Reading substitutions in a minibinder against a Flavobacterium oxidoreductase

A methionine sits on a helix with an arginine next door and a lysine a turn away, placing a greasy side chain among positive charges. It marks one part of the site on our target, an NAD(P)-dependent oxidoreductase from Flavobacterium. All structures and binding outcomes here are computed, and none has been checked by experiment.

Target sequence: MDKILVTGANGHFGRGVLKALLNNGSGKKNIYAMVRDKTKAVELKSLGINIVFGNYEDYDSLLKAFSGIDKLLFVSGSDVRNRTIQHKLVVKAAKNAGIKHIHYTSQLHKSDDRDSPIYFIIKSHLATETAIMNSGMNFTILRNALYMDMLPEFLGEKVVEDGIFLPAGQGKIAFTLRSEMAETAAVILISRGHKNKIYEISGGSISFTEIAQKISEIKGHNITYLSPDPKVFINAAVKKGAPRMLIKMLAGFAQAARIGELDSESPHMEKILGRKPSQVNDFLQQIYS

Starting binder, 94 residues: MSDYEEEGDELLEELNGGKPFSRKEILKLAKQYQKAMEKVVKVLFGKDVMSDPAERKATKKSLRGLGIDLFNYLAEKSGNPPADEEDKEELEKV

Backbone model:
Amino acid sequence: MDKILVTGANGHFGRGVLKALLNNGSGKKNIYAMVRDKTKAVELKSLGINIVFGNYEDYDSLLKAFSGIDKLLFVSGSDVRNRTIQHKLVVKAAKNAGIKHIHYTSQLHKSDDRDSPIYFIIKSHLATETAIMNSGMNFTILRNALYMDMLPEFLGEKVVEDGIFLPAGQGKIAFTLRSEMAETAAVILISRGHKNKIYEISGGSISFTEIAQKISEIKGHNITYLSPDPKVFINAAVKKGAPRMLIKMLAGFAQAARIGELDSESPHMEKILGRKPSQVNDFLQQIYS
Amino acid sequence: MSDYEEEGDELLEELNGGKPFSRKEILKLAKQYQKAMEKVVKVLFGKDVMSDPAERKATKKSLRGLGIDLFNYLAEKSGNPPADEEDKEELEKV
Repeated sequence: MDKILVTGANGHFGRGVLKALLNNGSGKKNIYAMVRDKTKAVELKSLGINIVFGNYEDYDSLLKAFSGIDKLLFVSGSDVRNRTIQHKLVVKAAKNAGIKHIHYTSQLHKSDDRDSPIYFIIKSHLATETAIMNSGMNFTILRNALYMDMLPEFLGEKVVEDGIFLPAGQGKIAFTLRSEMAETAAVILISRGHKNKIYEISGGSISFTEIAQKISEIKGHNITYLSPDPKVFINAAVKKGAPRMLIKMLAGFAQAARIGELDSESPHMEKILGRKPSQVNDFLQQIYS
Repeated sequence: MSDYEEEGDELLEELNGGKPFSRKEILKLAKQYQKAMEKVVKVLFGKDVMSDPAERKATKKSLRGLGIDLFNYLAEKSGNPPADEEDKEELEKV
């Protein structure tokens, strides 16, 4: 029976993976949840699984937490300032602790070039993937799509009234339900055939043209989608008082969509789940009905 | 080159045409950067990344560090001293 450790276990994705492991018949004694603060892990304690301390900045804590573990799910950290250094430390500790198979939650992207509009996000993932692939451990890299759950944040509260104004062109974006990403990771952890694979974890892609069309259908009136040039978008929003740096980052994501960086019609998720993943149109129906 | 250095260089080129920023402008830009990066974190990791007390504390510290990093970079390029304790307190309020 393989011993499986999940990092970031007290986050929503990590908890989702742990629950999916239990639902798929993993024994509580073989599941390990690594948390930064054990006193804050009340919900995890009720699952009856093993809880261990680990901090991405503390090599000795990682080495101790990873001791005796067969399969690691390394959930990417949220400390965007220090993430590259922290991640390299995690990979080193995993190797030195004897982890047999490391699984890493990376980010869907197409280009590794530093001129990518989202390079500031993907650079730490690239460094982590490289460290993993050079470590000598068996690996599975999960290049996750954007969370479908966060789609309302892209659209904004006033999408029904104001429409969609984003420089995404006709680019498609893979949006994937977080619970189904977690289920996919759990299935991979408990099954065989995933060594040394890079998966695009996508439920399918959709454009903002299609999103606007679906919301229009639900609401019974036209919801517009206008796609300006990125510079025009930024200048218009800043002139209206929006914070420049926030708008530039939003434009970066929209431009990544425009050029296909966030697009994936990969069959990997569907094959692993054994069913078609949740679709954005069904999600929109639930949200806007 | 670090992410805050690249952002700082873009700000200097785009906003001031190479002219030094005032200290007040630098603080404003650092706050904006910190808030923008918080939004990115919420998009990538979920809106609820701030609901886990341990992760919220670590995330807030990281974001404040980014704000301080950009402040110090722009201050150096603009002939201003680095962030003092009052500046750091302002960034902590973000």

Every substitution is made in the binder. Each trial is compared with the reference, the best design so far, which is initially the starting binder.

1. Glu14, in binder helix 1, forms salt bridges with target Arg244 and Lys248. What is the binding verdict on Glu14Asn? Prediction: unfavorable, with weaker binding. Asn14 makes no lasting target contact. The shorter, neutral amide probably cannot replace a carboxylate beside these positive charges, and a new hydrogen bond from binder Ser62 to the target Arg81 backbone does not compensate.

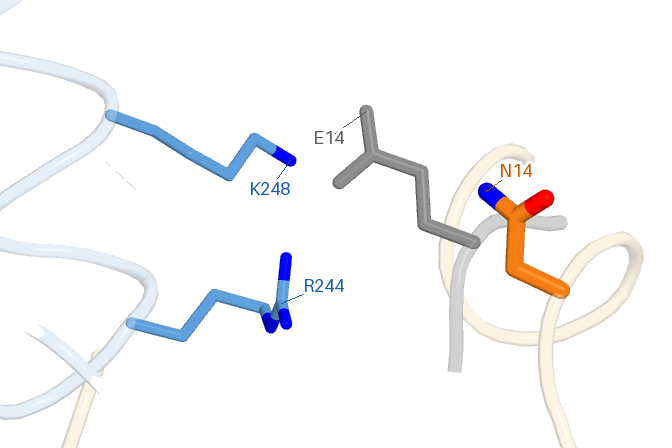
Glu14Asn near target Arg244 and Lys248, with the old side chain gray, the new one orange and target residues blue. Each close-up shows one of several predicted models, with close polar atoms joined by dashes; the discussion ignores those that don't recur across predictions.

2. Ala54, in helix 3, only grazes target Arg36, Asp37 and Lys40. Is the effect of Ala54Lys on affinity positive, negative or null? Prediction: strongly negative. The variant cannot be placed reliably on the target. A long, positive side chain may crowd this spot and repel the nearby arginine and lysine.

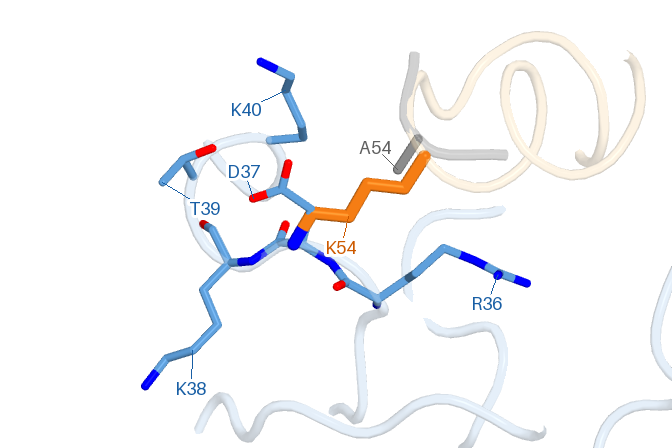
Ala54Lys overlaid on the reference pose, with target Arg36, Asp37 and Lys40.

3. Asp52, in the loop before helix 3, hydrogen-bonds to target Asn10. Is Asp52Asn likely to hurt the interaction? Prediction: yes, it likely does. Asn52 merely brushes target Asn10 and Arg15, and binder Asp48 loses its packing against target His12. Since the size hardly changes, the hydrogen bond seems to depend on the carboxylate.

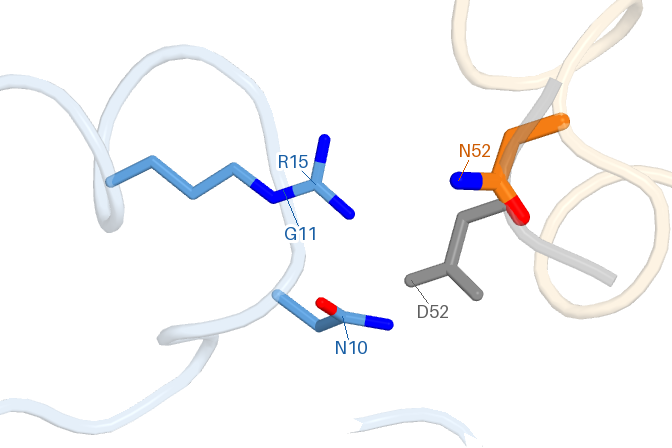
Asp52Asn with target Asn10, Gly11 and Arg15.

4. Leu44, in helix 2, rests against target Ile121 and Phe253. Does Leu44Ile raise binding? Prediction: it does not; it lowers it. Ile44 keeps Ile121 but loses Phe253. Branching closer to the backbone probably shortens its reach, and here it finds no replacement partner.

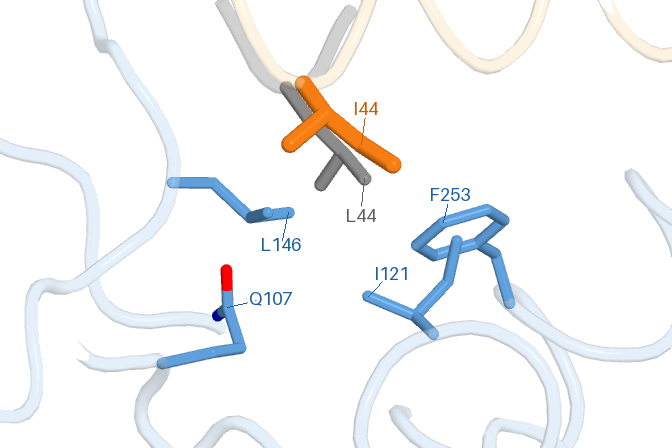
Leu44Ile with target Ile121 and Phe253.

5. Leu11, in helix 1, packs against target Met245, while Ser62, in helix 3, touches and hydrogen-bonds to target Asp79. Is binding preserved, improved or reduced following Leu11Ala/Ser62Lys? Prediction: greatly reduced. No dependable binding arrangement emerges. Alanine offers less hydrophobic surface, and lysine may be too bulky for the serine's place, but their effects cannot be separated.

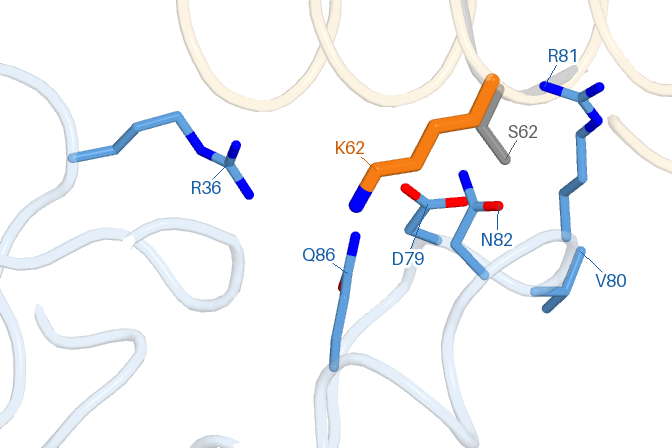
Ser62Lys overlaid on the reference pose, with target Asp79, Val80 and Arg81.

6. Asp69, in helix 3, forms a salt bridge with target Arg81. What is the verdict on Asp69Glu? Prediction: highly unfavorable. The model no longer settles on a convincing complex. The charge is unchanged, so the extra methylene may put the carboxylate in the wrong place for the arginine.

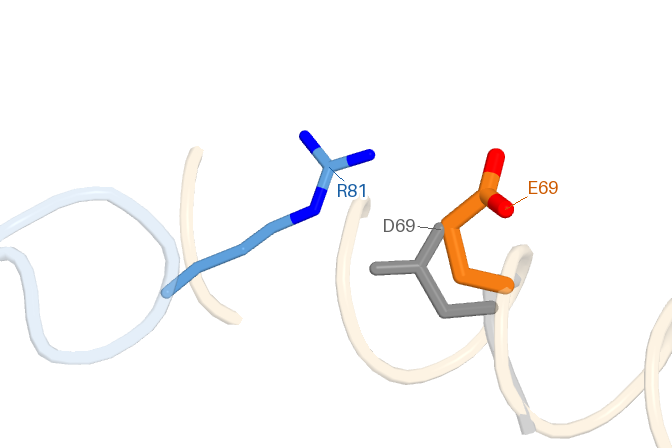
Asp69Glu overlaid on the reference pose, with target Arg81.

7. The reference still pairs Asp69 with target Arg81. Is the effect of Asp69Asn positive, negative or null? Prediction: strongly negative. Again the binder's placement is uncertain. Asparagine keeps the length without the charge, while glutamate keeps the charge without the length, suggesting that this position needs both.

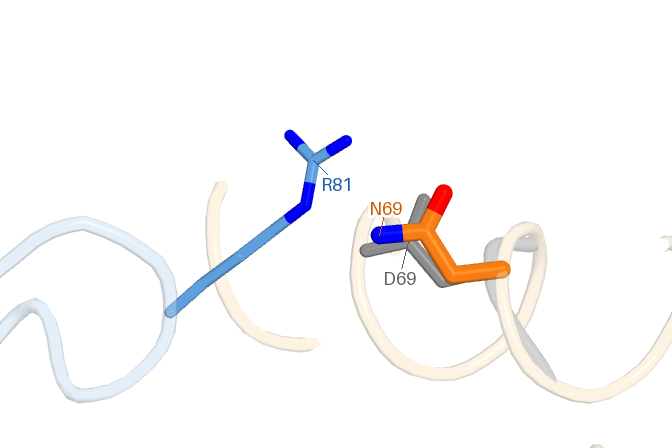
Asp69Asn overlaid on the reference pose, with target Arg81.

8. Gln32, in helix 2, makes only glancing contact with target Met245. Is Gln32Val likely to harm the interaction? Prediction: yes, binding weakens. Val32 does pack against Met245, and binder Phe45 gains target Val80, but the binder loop loses Asp48's contact with target His12 and Asp52's hydrogen bond to target Asn10. Those distant losses may outweigh the added packing.

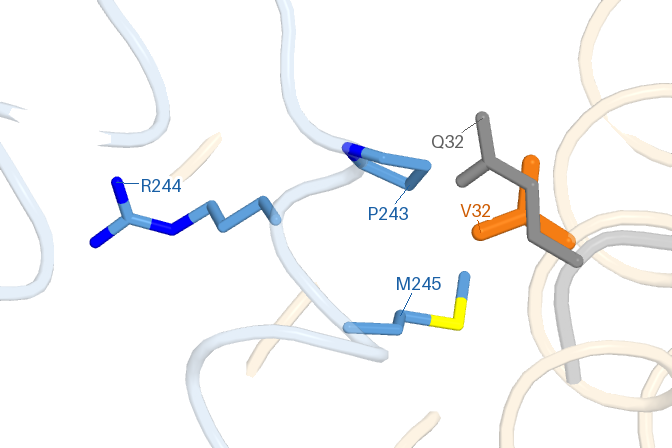
Gln32Val with target Pro243, Arg244 and Met245.

9. Glu14 pairs with target Arg244 and Lys248, and Tyr33, in helix 2, lies against target Met245 and Met249. Does Glu14Gln/Tyr33Leu raise binding? Prediction: no, it lowers it sharply. No trustworthy pose is found. Losing the charge at 14 fits the result of trial 1, and losing the aromatic ring may loosen the methionine packing, but neither is tested alone here.

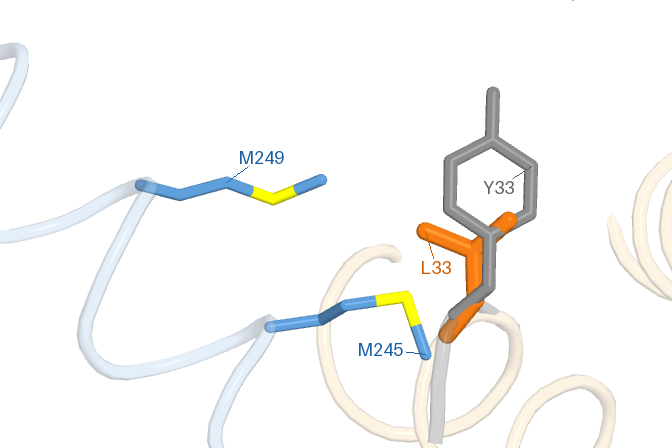
Tyr33Leu overlaid on the reference pose, with target Met245 and Met249.

10. Glu5, in helix 1, has no regular target partner. Lys47, in the loop after helix 2, touches target Met150 and Glu153 and forms a salt bridge with the latter. Is binding preserved, improved or reduced following Glu5Lys/Lys47Pro? Prediction: improved, and this variant becomes the reference. Neither new residue holds a target contact. Binder Glu7 and Glu10 gain salt bridges to target Arg244, and binder Met37 reaches target Met245, while some contacts lapse, including binder Glu14's with target Lys248. Proline might stiffen the loop, but neither substitution can be credited individually.

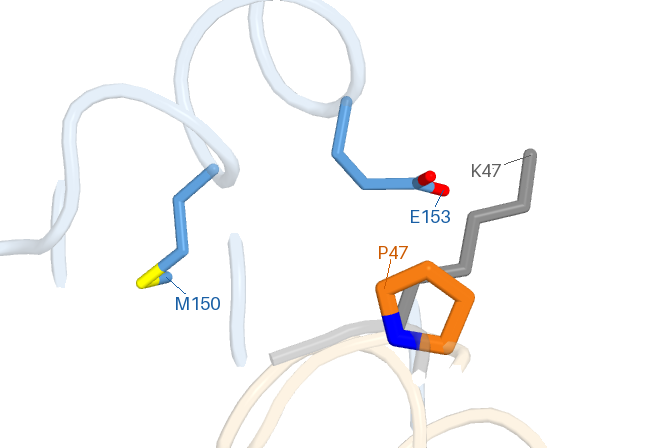
Lys47Pro with target Met150 and Glu153.

11. Lys39, in helix 2, now touches target Pro243. Loop residue Asp48 lies against target His12 and pairs with target Arg178. What is the verdict on Lys39Val/Asp48Glu? Prediction: indifferent, with no real change, so the reference stands. Val39 meets target Leu246, and Glu48 keeps both of the aspartate's partners. The binder shifts, gaining hydrophobic contacts while its Glu7 loses salt bridges, and these changes may cancel.

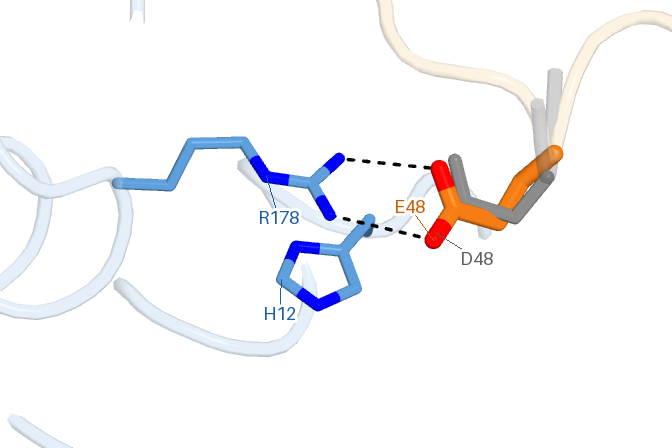
Asp48Glu with target His12 and Arg178.

12. Asp52 retains its hydrogen bond to target Asn10. Is the effect of Asp52Glu positive, negative or null? Prediction: negative. Glu52 loses that bond and only skims target Arg15, while binder Glu7 and Glu10 lose their salt bridges to target Arg244. Together with trial 3, this suggests that Asn10 is best met by a short carboxylate.

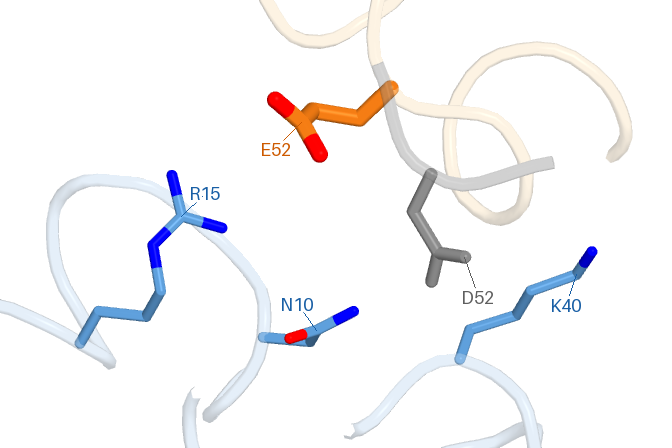
Asp52Glu with target Asn10, Arg15 and Lys40.

13. Ala36, in helix 2, sits against target Met245. Is Ala36Pro likely to hurt the interaction? Prediction: yes, severely. The variant has no well-defined position on the target. Proline lacks the backbone hydrogen that a helix needs, so it probably distorts the helix carrying much of the hydrophobic interface.

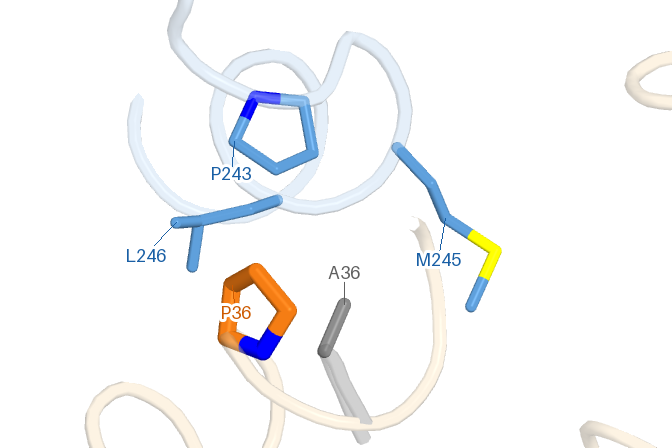
Ala36Pro overlaid on the reference pose, with target Pro243, Met245 and Leu246.

14. Ser51, in the loop between helices 2 and 3, has no persistent target contact. Does Ser51Asp raise binding? Prediction: it does, and the substitution joins the reference. Asp51 also stays clear of the target, so contacts do not explain the gain. An effect on loop shape or long-range attraction is possible.

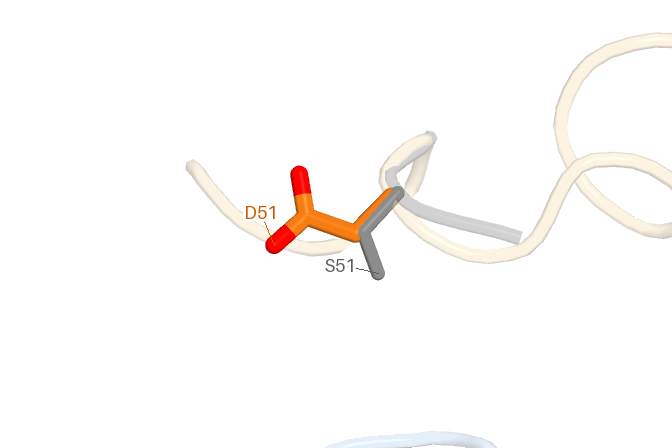
Ser51Asp, with no target residue close enough to be drawn.

15. In the current reference, Leu44 packs against target Ile121, Met249 and Phe253. Is binding preserved, improved or reduced following Leu44Ile in this setting? Prediction: preserved, and the reference keeps leucine. Ile44 again loses Phe253, but it holds Ile121 and Met249 and adds target Phe120, while binder Phe45 gains target Arg83. These contacts may offset the loss that went uncompensated in trial 4.

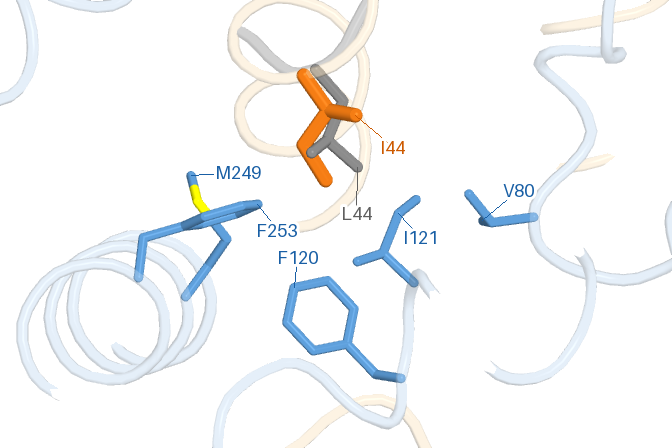
Leu44Ile with target Phe120, Ile121, Met249 and Phe253.

16. Ala36 still packs against target Met245 from helix 2. What is the verdict on Ala36Asp? Prediction: favorable, with stronger binding, and it is carried forward. Asp36 keeps Met245, adds target Pro243 and hydrogen-bonds to the backbone of target Arg244 and Met245. These residues begin a target helix, so the carboxylate probably caps its exposed backbone NH groups, which neither alanine nor proline can do with a side chain.

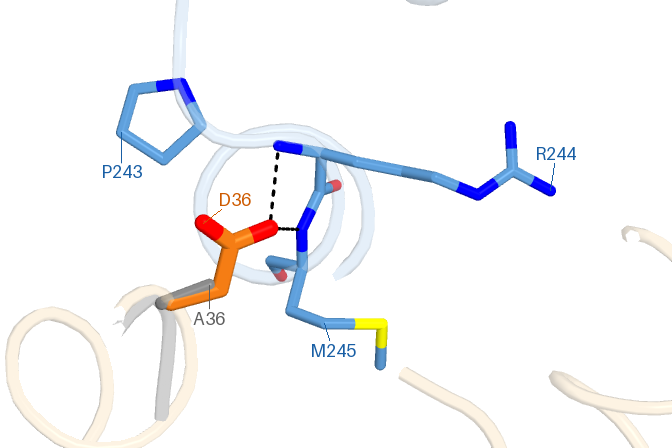
Ala36Asp with target Pro243, Arg244 and Met245.

17. Glu10, in helix 1, forms salt bridges with target Arg244 and Lys248. Is the effect of Glu10Arg positive, negative or null? Prediction: null, leaving the reference unchanged. The binder's Arg10 packs against Arg244 despite their like charges, and its Asp36 loses the hydrogen bond to Met245. Neighboring binder glutamates may cushion the charge reversal, and new packing by binder Glu55 and Ala58 against target Arg36 may help.

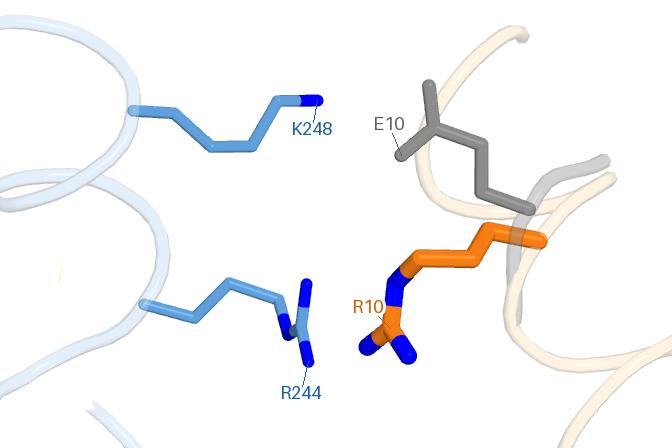
Glu10Arg with target Arg244 and Lys248.

The best design overall comes from trial 16 and carries Glu5Lys/Ala36Asp/Lys47Pro/Ser51Asp. It is predicted to bind far better than the starting binder, with a confidently modelled interface.

Final binder: MSDYKEEGDELLEELNGGKPFSRKEILKLAKQYQKDMEKVVKVLFGPDVMDDPAERKATKKSLRGLGIDLFNYLAEKSGNPPADEEDKEELEKV

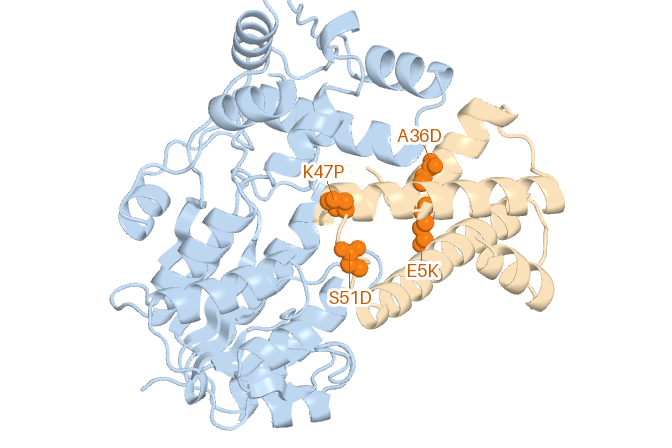
The whole final complex, with the target pale blue, the binder pale orange and side chains that differ from the start as orange spheres.

The predictions favor a hydrophobic center surrounded by well-placed acids. In binder helix 2, Tyr33, Met37 and Val40 cover target Met245, while Val43, Leu44 and Phe45 extend the packing to target Met249, Ile121, Phe253 and Val80. Leucine is the safer choice at 44, since isoleucine at best matches it.

Aspartate is favored at binder position 36 for the backbone of target Arg244 and Met245, at 52 for target Asn10, and at 69 for target Arg81. At 52 and 69, both asparagine and glutamate weaken predicted binding. Binder position 48 reaches target His12 and Arg178 with either acid, although glutamate is tried only alongside another substitution. Among the helix 1 glutamates facing target Arg244 and Lys248, Glu14 appears worth keeping, whereas position 10 tolerates even arginine. Away from direct contact, the predictions favor Asp51 and the Lys5/Pro47 pair.

They argue against proline at 36 within helix 2, lysine at 54, valine at 32, and the combinations Leu11Ala/Ser62Lys and Glu14Gln/Tyr33Leu.